Client: My target is a rhodanese domain-containing protein from Nautiliaceae: MENIDLILLNKINEHFKHFDQEFLKLKPCRIKVEEVIEKIKNDEKILILDIRTEYETSLVGYTYKNTLNIPLNKLFEEENIEKLLQYKDHTIIVSCHSGARTIVATAFLHLLGIENSKSLEGGIAAFADAVKP

How does this starting minibinder sit on it? QSRLELIYEFLEENFEALKDYPDEGSKVLVRLMLLMAEILERAAEAEGASPSFRRRVRSLIRRFRRFLQ

Predicted starting complex, target first:
Amino acid sequence: MENIDLILLNKINEHFKHFDQEFLKLKPCRIKVEEVIEKIKNDEKILILDIRTEYETSLVGYTYKNTLNIPLNKLFEEENIEKLLQYKDHTIIVSCHSGARTIVATAFLHLLGIENSKSLEGGIAAFADAVKP
Amino acid sequence: QSRLELIYEFLEENFEALKDYPDEGSKVLVRLMLLMAEILERAAEAEGASPSFRRRVRSLIRRFRRFLQ
């Protein structure tokens, strides 16, 4: 069984050989909360992937029906990557508290073949602000 | 801008965003970024990148390792 670190090392090596502007297009893999709300309203296939700690989600979390909480320190374990690969027909919205961690997490998810993932700008905090009355 | 410089900028910018959050999740991300940085160092040496660029890459690697300690 090949572990995720070895797979990522091989993928990083592959990108170094063929890297062009496409690697930096990981910056365009961001999504604003307003876009997510619009996709939900349009019944698009959305998965919210909450990468906050188990403690954080035990206190405040999403009630949206298609939500998975996979803490960032466990996200890159083989079983979790395999689970996310089953959502290729979804837009996977990677969410943390403020969005800072999701940019890098999304970049590595893309290297692992989860190219349908997008980093939520501002994390759950921006989402909470956007849905206020 | 060369591909090596683009990869360096990705690593540096994202480390600046992560460096003040030394939790276990951020450490996972910086560990993965360190793999990229080490490959970048090898590529920079093999392709004859400027001494100043190679110094910047080595400095970034040291910063990542310090964060992970």

Consultant: The structures and binding effects here are all computed, not measured. The binder's second helix lays Leu29, Leu32, Met33, Met36, Ile39 and Leu40 along a largely hydrophobic target surface, while its first helix covers target Phe16, Phe19 and Phe23. Binder Asp23 and Arg31 form salt bridges with target Arg101 and Asp5, respectively.

Client: How does N14P/G25F/V28A in the binder affect affinity?

Consultant: Predicted affinity falls sharply. Binder Asn14 originally meets target Val104, and Gly25 and Val28 lie by target Asn73. The variant has no reliable placement. Proline may disrupt the first helix, but its effect is not isolated.

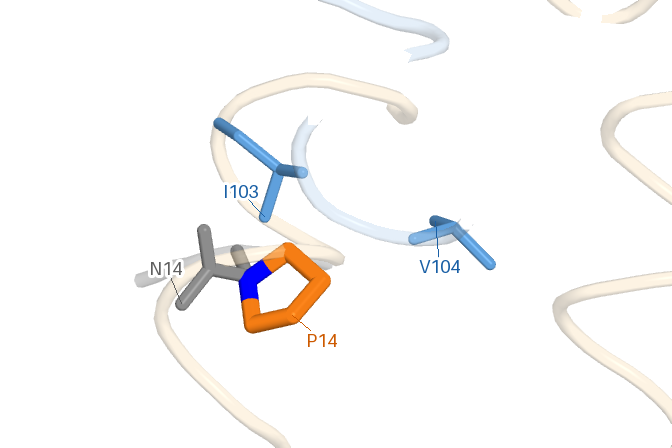
N14P beside target Ile103 and Val104, with the old side chain gray, the new one orange and target residues blue. Dashes in these pictures mark polar contacts in a single prediction; some don't hold up in repeat predictions, and the text doesn't count them.

Client: Predict what M33A/L35A/M36F does to engagement.

Consultant: Probably much weaker engagement. The binder's two methionines normally cover target Ile12, Phe23, Val104 and Phe108. No convincing complex emerges, perhaps because alanine and a rigid ring cannot reproduce their flexible fit.

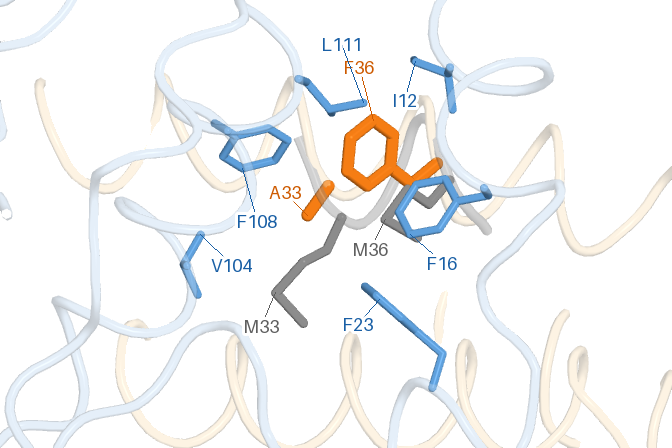
M36F and M33A near target Ile12, Phe23, Val104 and Phe108.

Client: True or false: L29K binds less tightly than the running best, still the starting design.

Consultant: True, far less tightly in the prediction. Binder Leu29 nestles among target Leu72, Arg101, Val104 and Ala105. Lysine would bring charge into that mostly greasy pocket, which may be why the docking becomes uncertain.

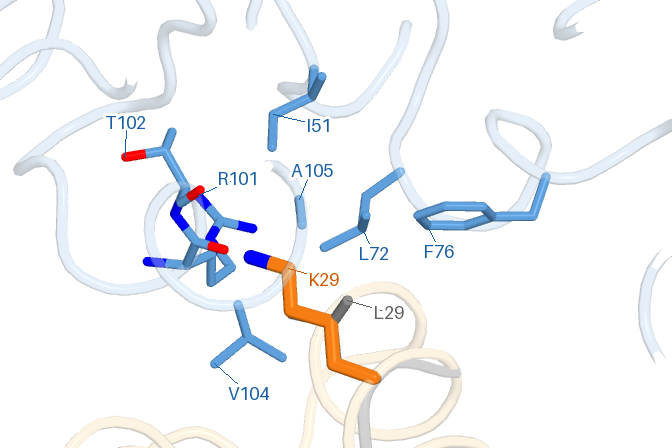
L29K overlaid on the earlier pose, among target Leu72, Arg101, Val104 and Ala105.

Client: Help me understand how D23E/M33F/I39G affects recognition.

Consultant: Predicted recognition suffers badly, with no dependable pose. Glycine removes the binder side chain lying against target Leu9, Ile12, Asn13 and Phe16, and may loosen the helix. The other substitutions alter the partners of target Arg101 and Phe108, so the cause is unresolved.

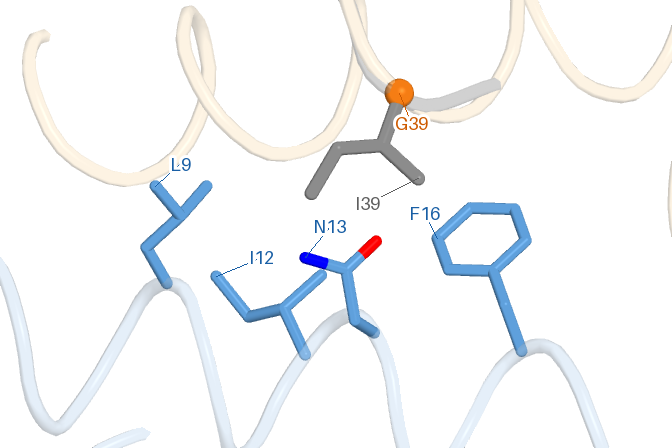
I39G overlaid on the earlier pose, facing target Leu9, Ile12, Asn13 and Phe16.

Client: Would binding be better or worse after G25M?

Consultant: Much worse, as modelled. Binder Gly25 only grazes target Leu72 and Asn73, and the variant finds no clear seat. A long nonpolar side chain may suit this spot poorly.

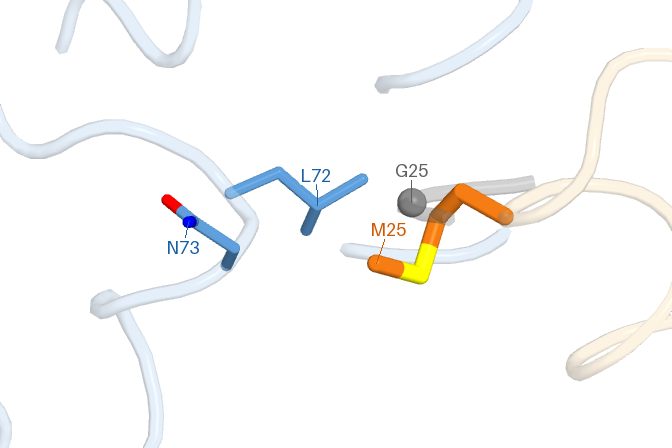
G25M beside target Leu72 and Asn73.

Client: Which direction does binding move with F10Y/L18V/L40F?

Consultant: Steeply downward, by prediction. Binder Phe10, Leu18 and Leu40 start against target Phe23, Arg101 and Phe16, respectively. An added hydroxyl or altered shapes could spoil that fit, but there is no trustworthy pose to say which.

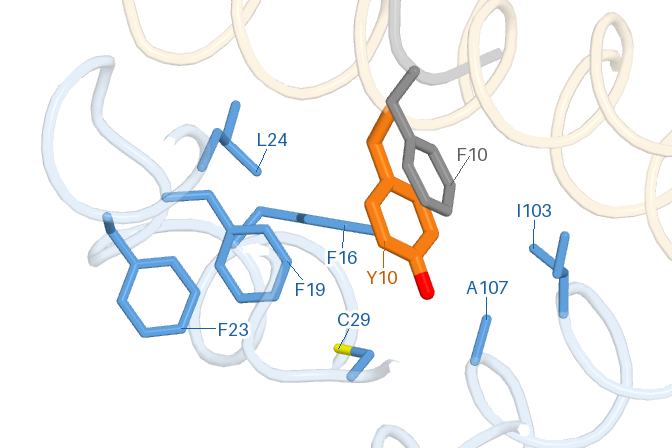
F10Y amid target Phe19, Phe23, Leu24 and Ala107.

Client: Evaluate the effect of L29D on affinity.

Consultant: Computed affinity drops greatly, and the placement is again uncertain. Since both charges fail here, the pocket by target Leu72 and Val104 seems to need a hydrophobic side chain.

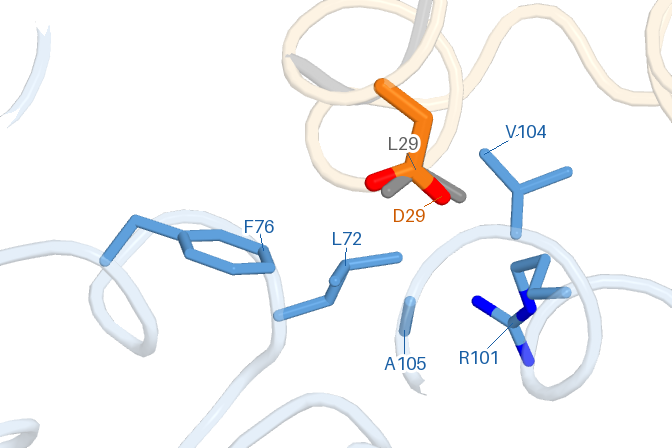
L29D overlaid on the earlier pose, near target Leu72, Arg101 and Val104.

Client: What do you predict for engagement with I39V?

Consultant: Probably stronger engagement, making this the running best. The smaller valine keeps target Ile12 and Phe16 while releasing Leu9 and Asn13, and binder Leu35 now rests against target Asp5. Trimming the side chain may let the helix settle better.

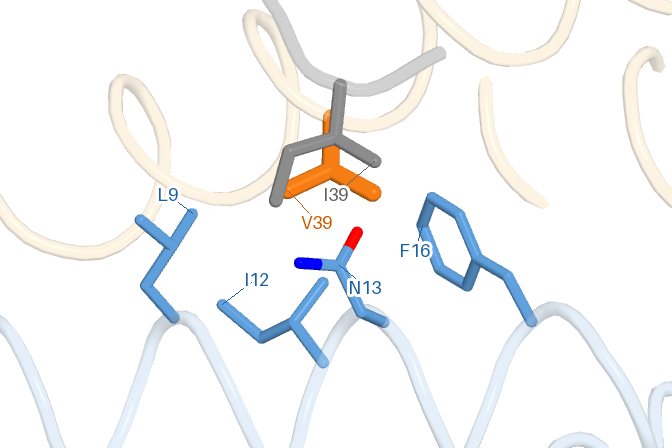
I39V facing target Leu9, Ile12, Asn13 and Phe16.

Client: True or false: adding L35A weakens binding.

Consultant: True, it is predicted to bind less tightly. Alanine gives up the contact with target Asp5 and only brushes Leu9 and Ile12, suggesting that leucine's reach matters.

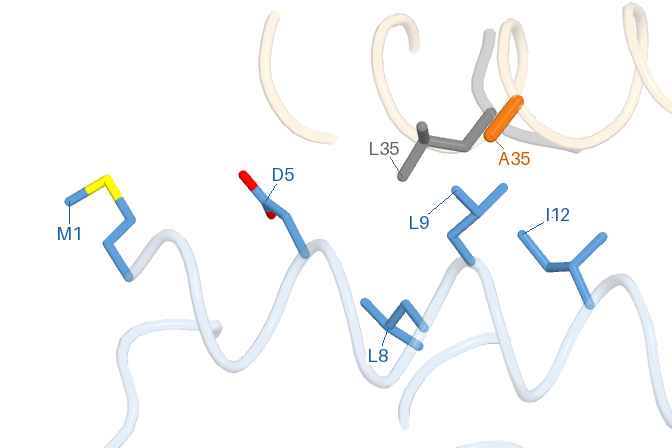
L35A near target Asp5, Leu9 and Ile12.

Client: I wonder what R3E/A17G/M33K does to recognition.

Consultant: It is expected to suffer greatly, with no credible docking. Binder Arg3 and Ala17 hardly reach the target in the running best, whereas Met33 presses on target Val104 and Phe108. Burying lysine there is a plausible cause, though not an isolated one.

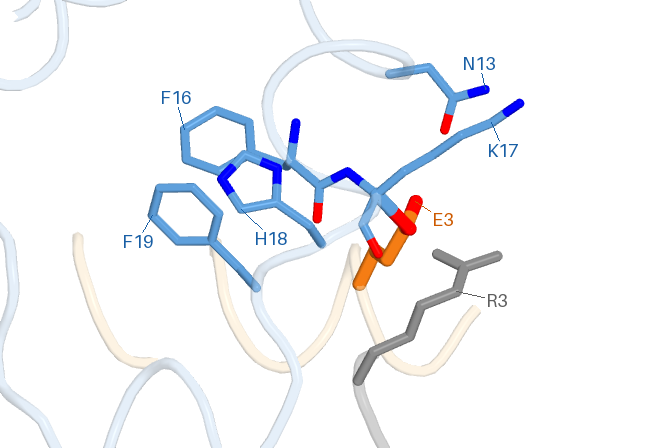
R3E near target Phe16, Lys17 and Phe19.

Client: Better or worse after V28S/V39I/R42K?

Consultant: Far worse, the prediction says. Binder Ser28 adds a hydrogen bond to the backbone of target Leu72, Ile39 trades target Ile12 for Leu9, and Lys42 loses arginine's faint contacts. Binder Leu29, Met33 and Leu35 also slip off target Arg101, Val104 and Asp5, respectively. Those losses may outweigh the new bond and some gains along the binder's first helix.

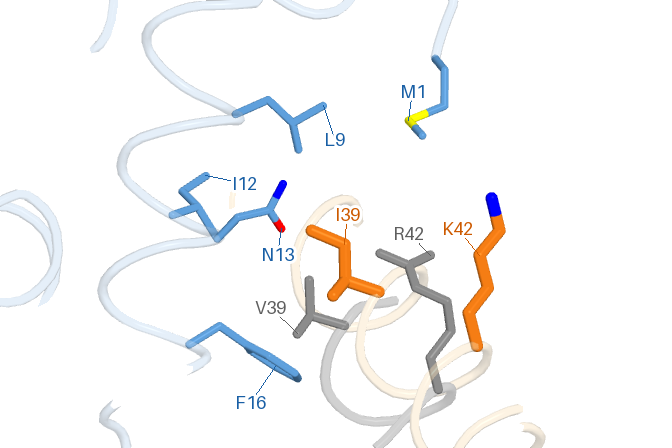
V39I and R42K near target Leu9, Ile12, Asn13 and Phe16.

Client: Which way does binding go with S26F?

Consultant: Sharply downward in the model, with no settled pose. Binder Ser26 lightly touches target Leu72 and Arg101, and there may be no room for a ring.

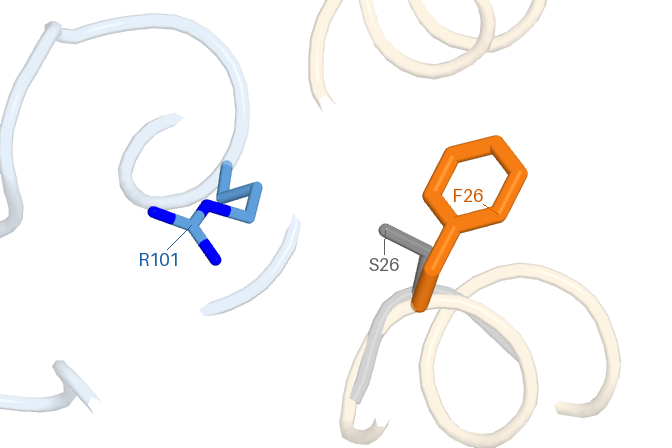
S26F overlaid on the earlier pose, beside target Arg101.

Client: Evaluate N in place of the leucine at binder position 35, L35N.

Consultant: Predicted affinity decreases greatly. Asparagine merely skims target Ile4 and Asp5, and binder Met33 leaves target Val104, although binder Phe10 gains contacts. Together with the alanine result, this suggests a preference for a sizeable nonpolar residue.

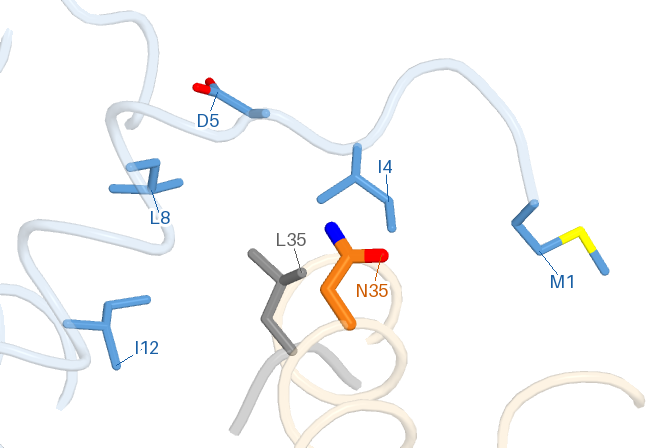
L35N near target Ile4, Asp5 and Leu8.

Client: Predict the consequence of E24K.

Consultant: Probably far weaker engagement. Binder Glu24 lies against target Asn73, and with lysine no reliable complex appears. Charge reversal may be unfavorable, but that contact alone does not explain so large a loss.

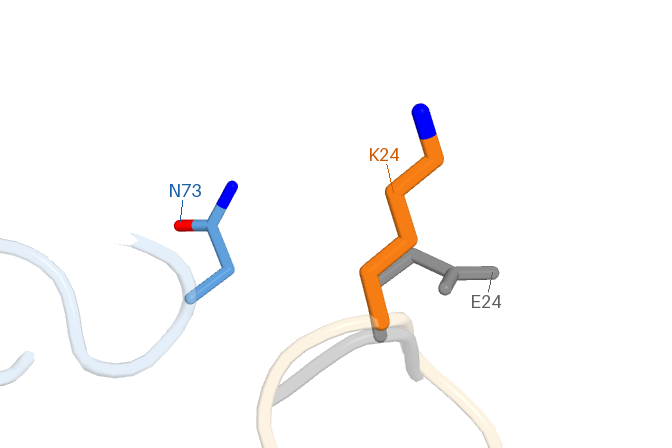
E24K beside target Asn73.

Client: True or false: L4I binds less tightly than the running best.

Consultant: False; it is predicted to bind more tightly, and is kept alongside I39V. Binder Leu4 has no lasting target contact, whereas isoleucine reaches target Phe16, perhaps because it branches closer to the backbone.

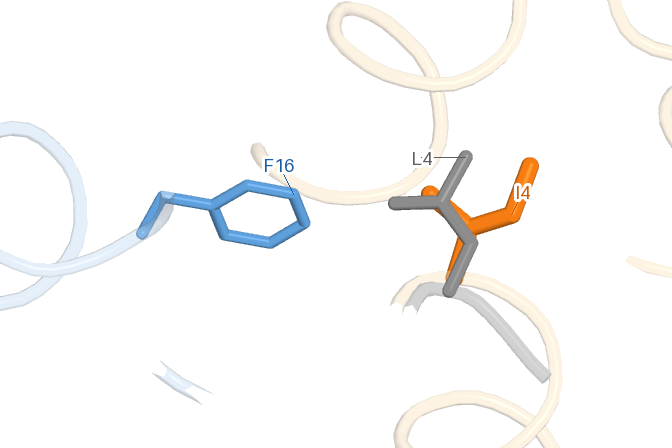
L4I beside target Phe16.

Client: Help me understand recognition with Y21E/D23Q/G25Q.

Consultant: Predicted recognition improves, and this becomes the running best. In the binder's loop, Tyr21 scarcely meets target Arg101, but Glu21 forms a salt bridge with it and a hydrogen bond to target Ser98. Binder Gln23 gives up the old bridge. Binder Gln25 hydrogen bonds to target Arg101 and the Ile51 backbone, while lying against Arg52, Thr53 and Leu72.

Binder Pro22 and Val28 gain contacts, while Leu32 and Met33 lose some. Glutamine's polar tip may offer what methionine lacks at position 25, but the credit belongs to the set.

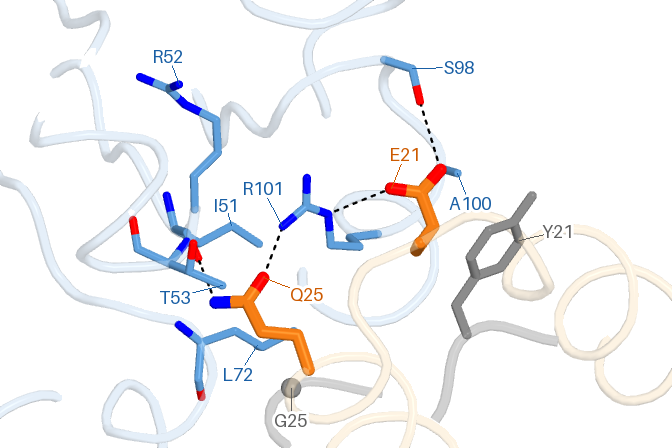
G25Q and Y21E among target Ile51, Thr53, Ser98 and Arg101.

Client: Would L18K/L29A/L35A bind better or worse?

Consultant: Much worse, by prediction, and without a clear pose. Lysine replaces a binder leucine resting on target Arg101, risking repulsion, while the alanines shorten the side chains that meet target Val104 and Asp5. Each could contribute.

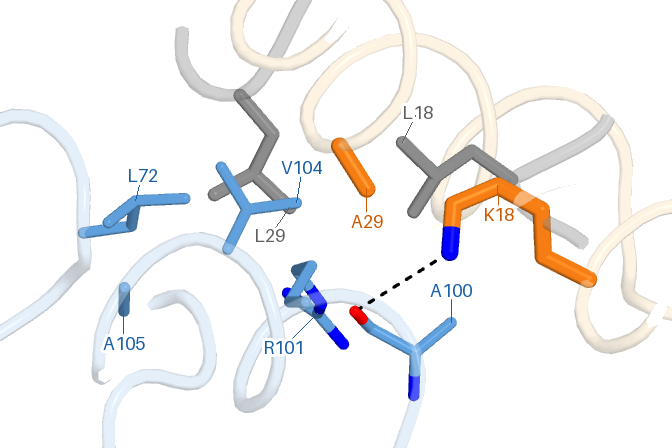
L29A and L18K near target Leu72, Arg101 and Val104.

Client: Which design is best overall?

Consultant: The one carrying L4I/Y21E/D23Q/G25Q/I39V, predicted to bind far better than the start: QSRIELIYEFLEENFEALKDEPQEQSKVLVRLMLLMAEVLERAAEAEGASPSFRRRVRSLIRRFRRFLQ

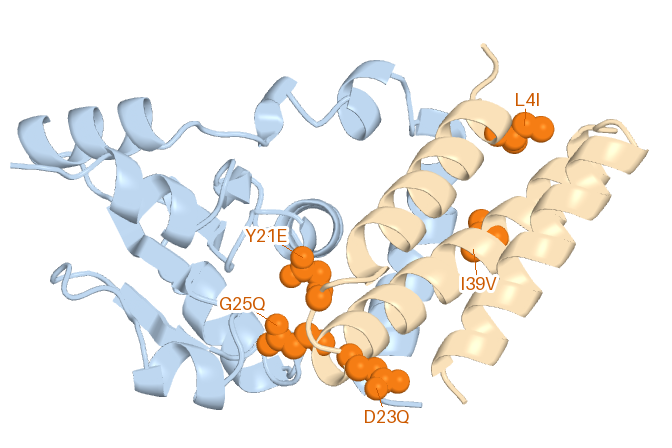
The final complex, with the target pale blue, the binder pale orange and side chains that differ from the start as orange spheres.

Client: So what does this target want from a binder?

Consultant: The predictions favor a hydrophobic helical face: binder Leu29 in the pocket by target Leu72 and Val104, binder Leu32, Met33 and Met36 over target Val104 and Phe108, and binder Ile7, Val39 and Leu40 around target Phe16. Single substitutions support isoleucine at binder position 4, leucine at 35 and valine at 39, although the Ile4 contact does not persist in the final model.

They also favor polar partners at the edges: binder Glu21 and Gln25, introduced together with Gln23, around target Arg101, and binder Arg31 opposite target Asp5. They disfavor charge at binder position 29, alanine or asparagine at 35, methionine at 25, phenylalanine at 26 and lysine at 24.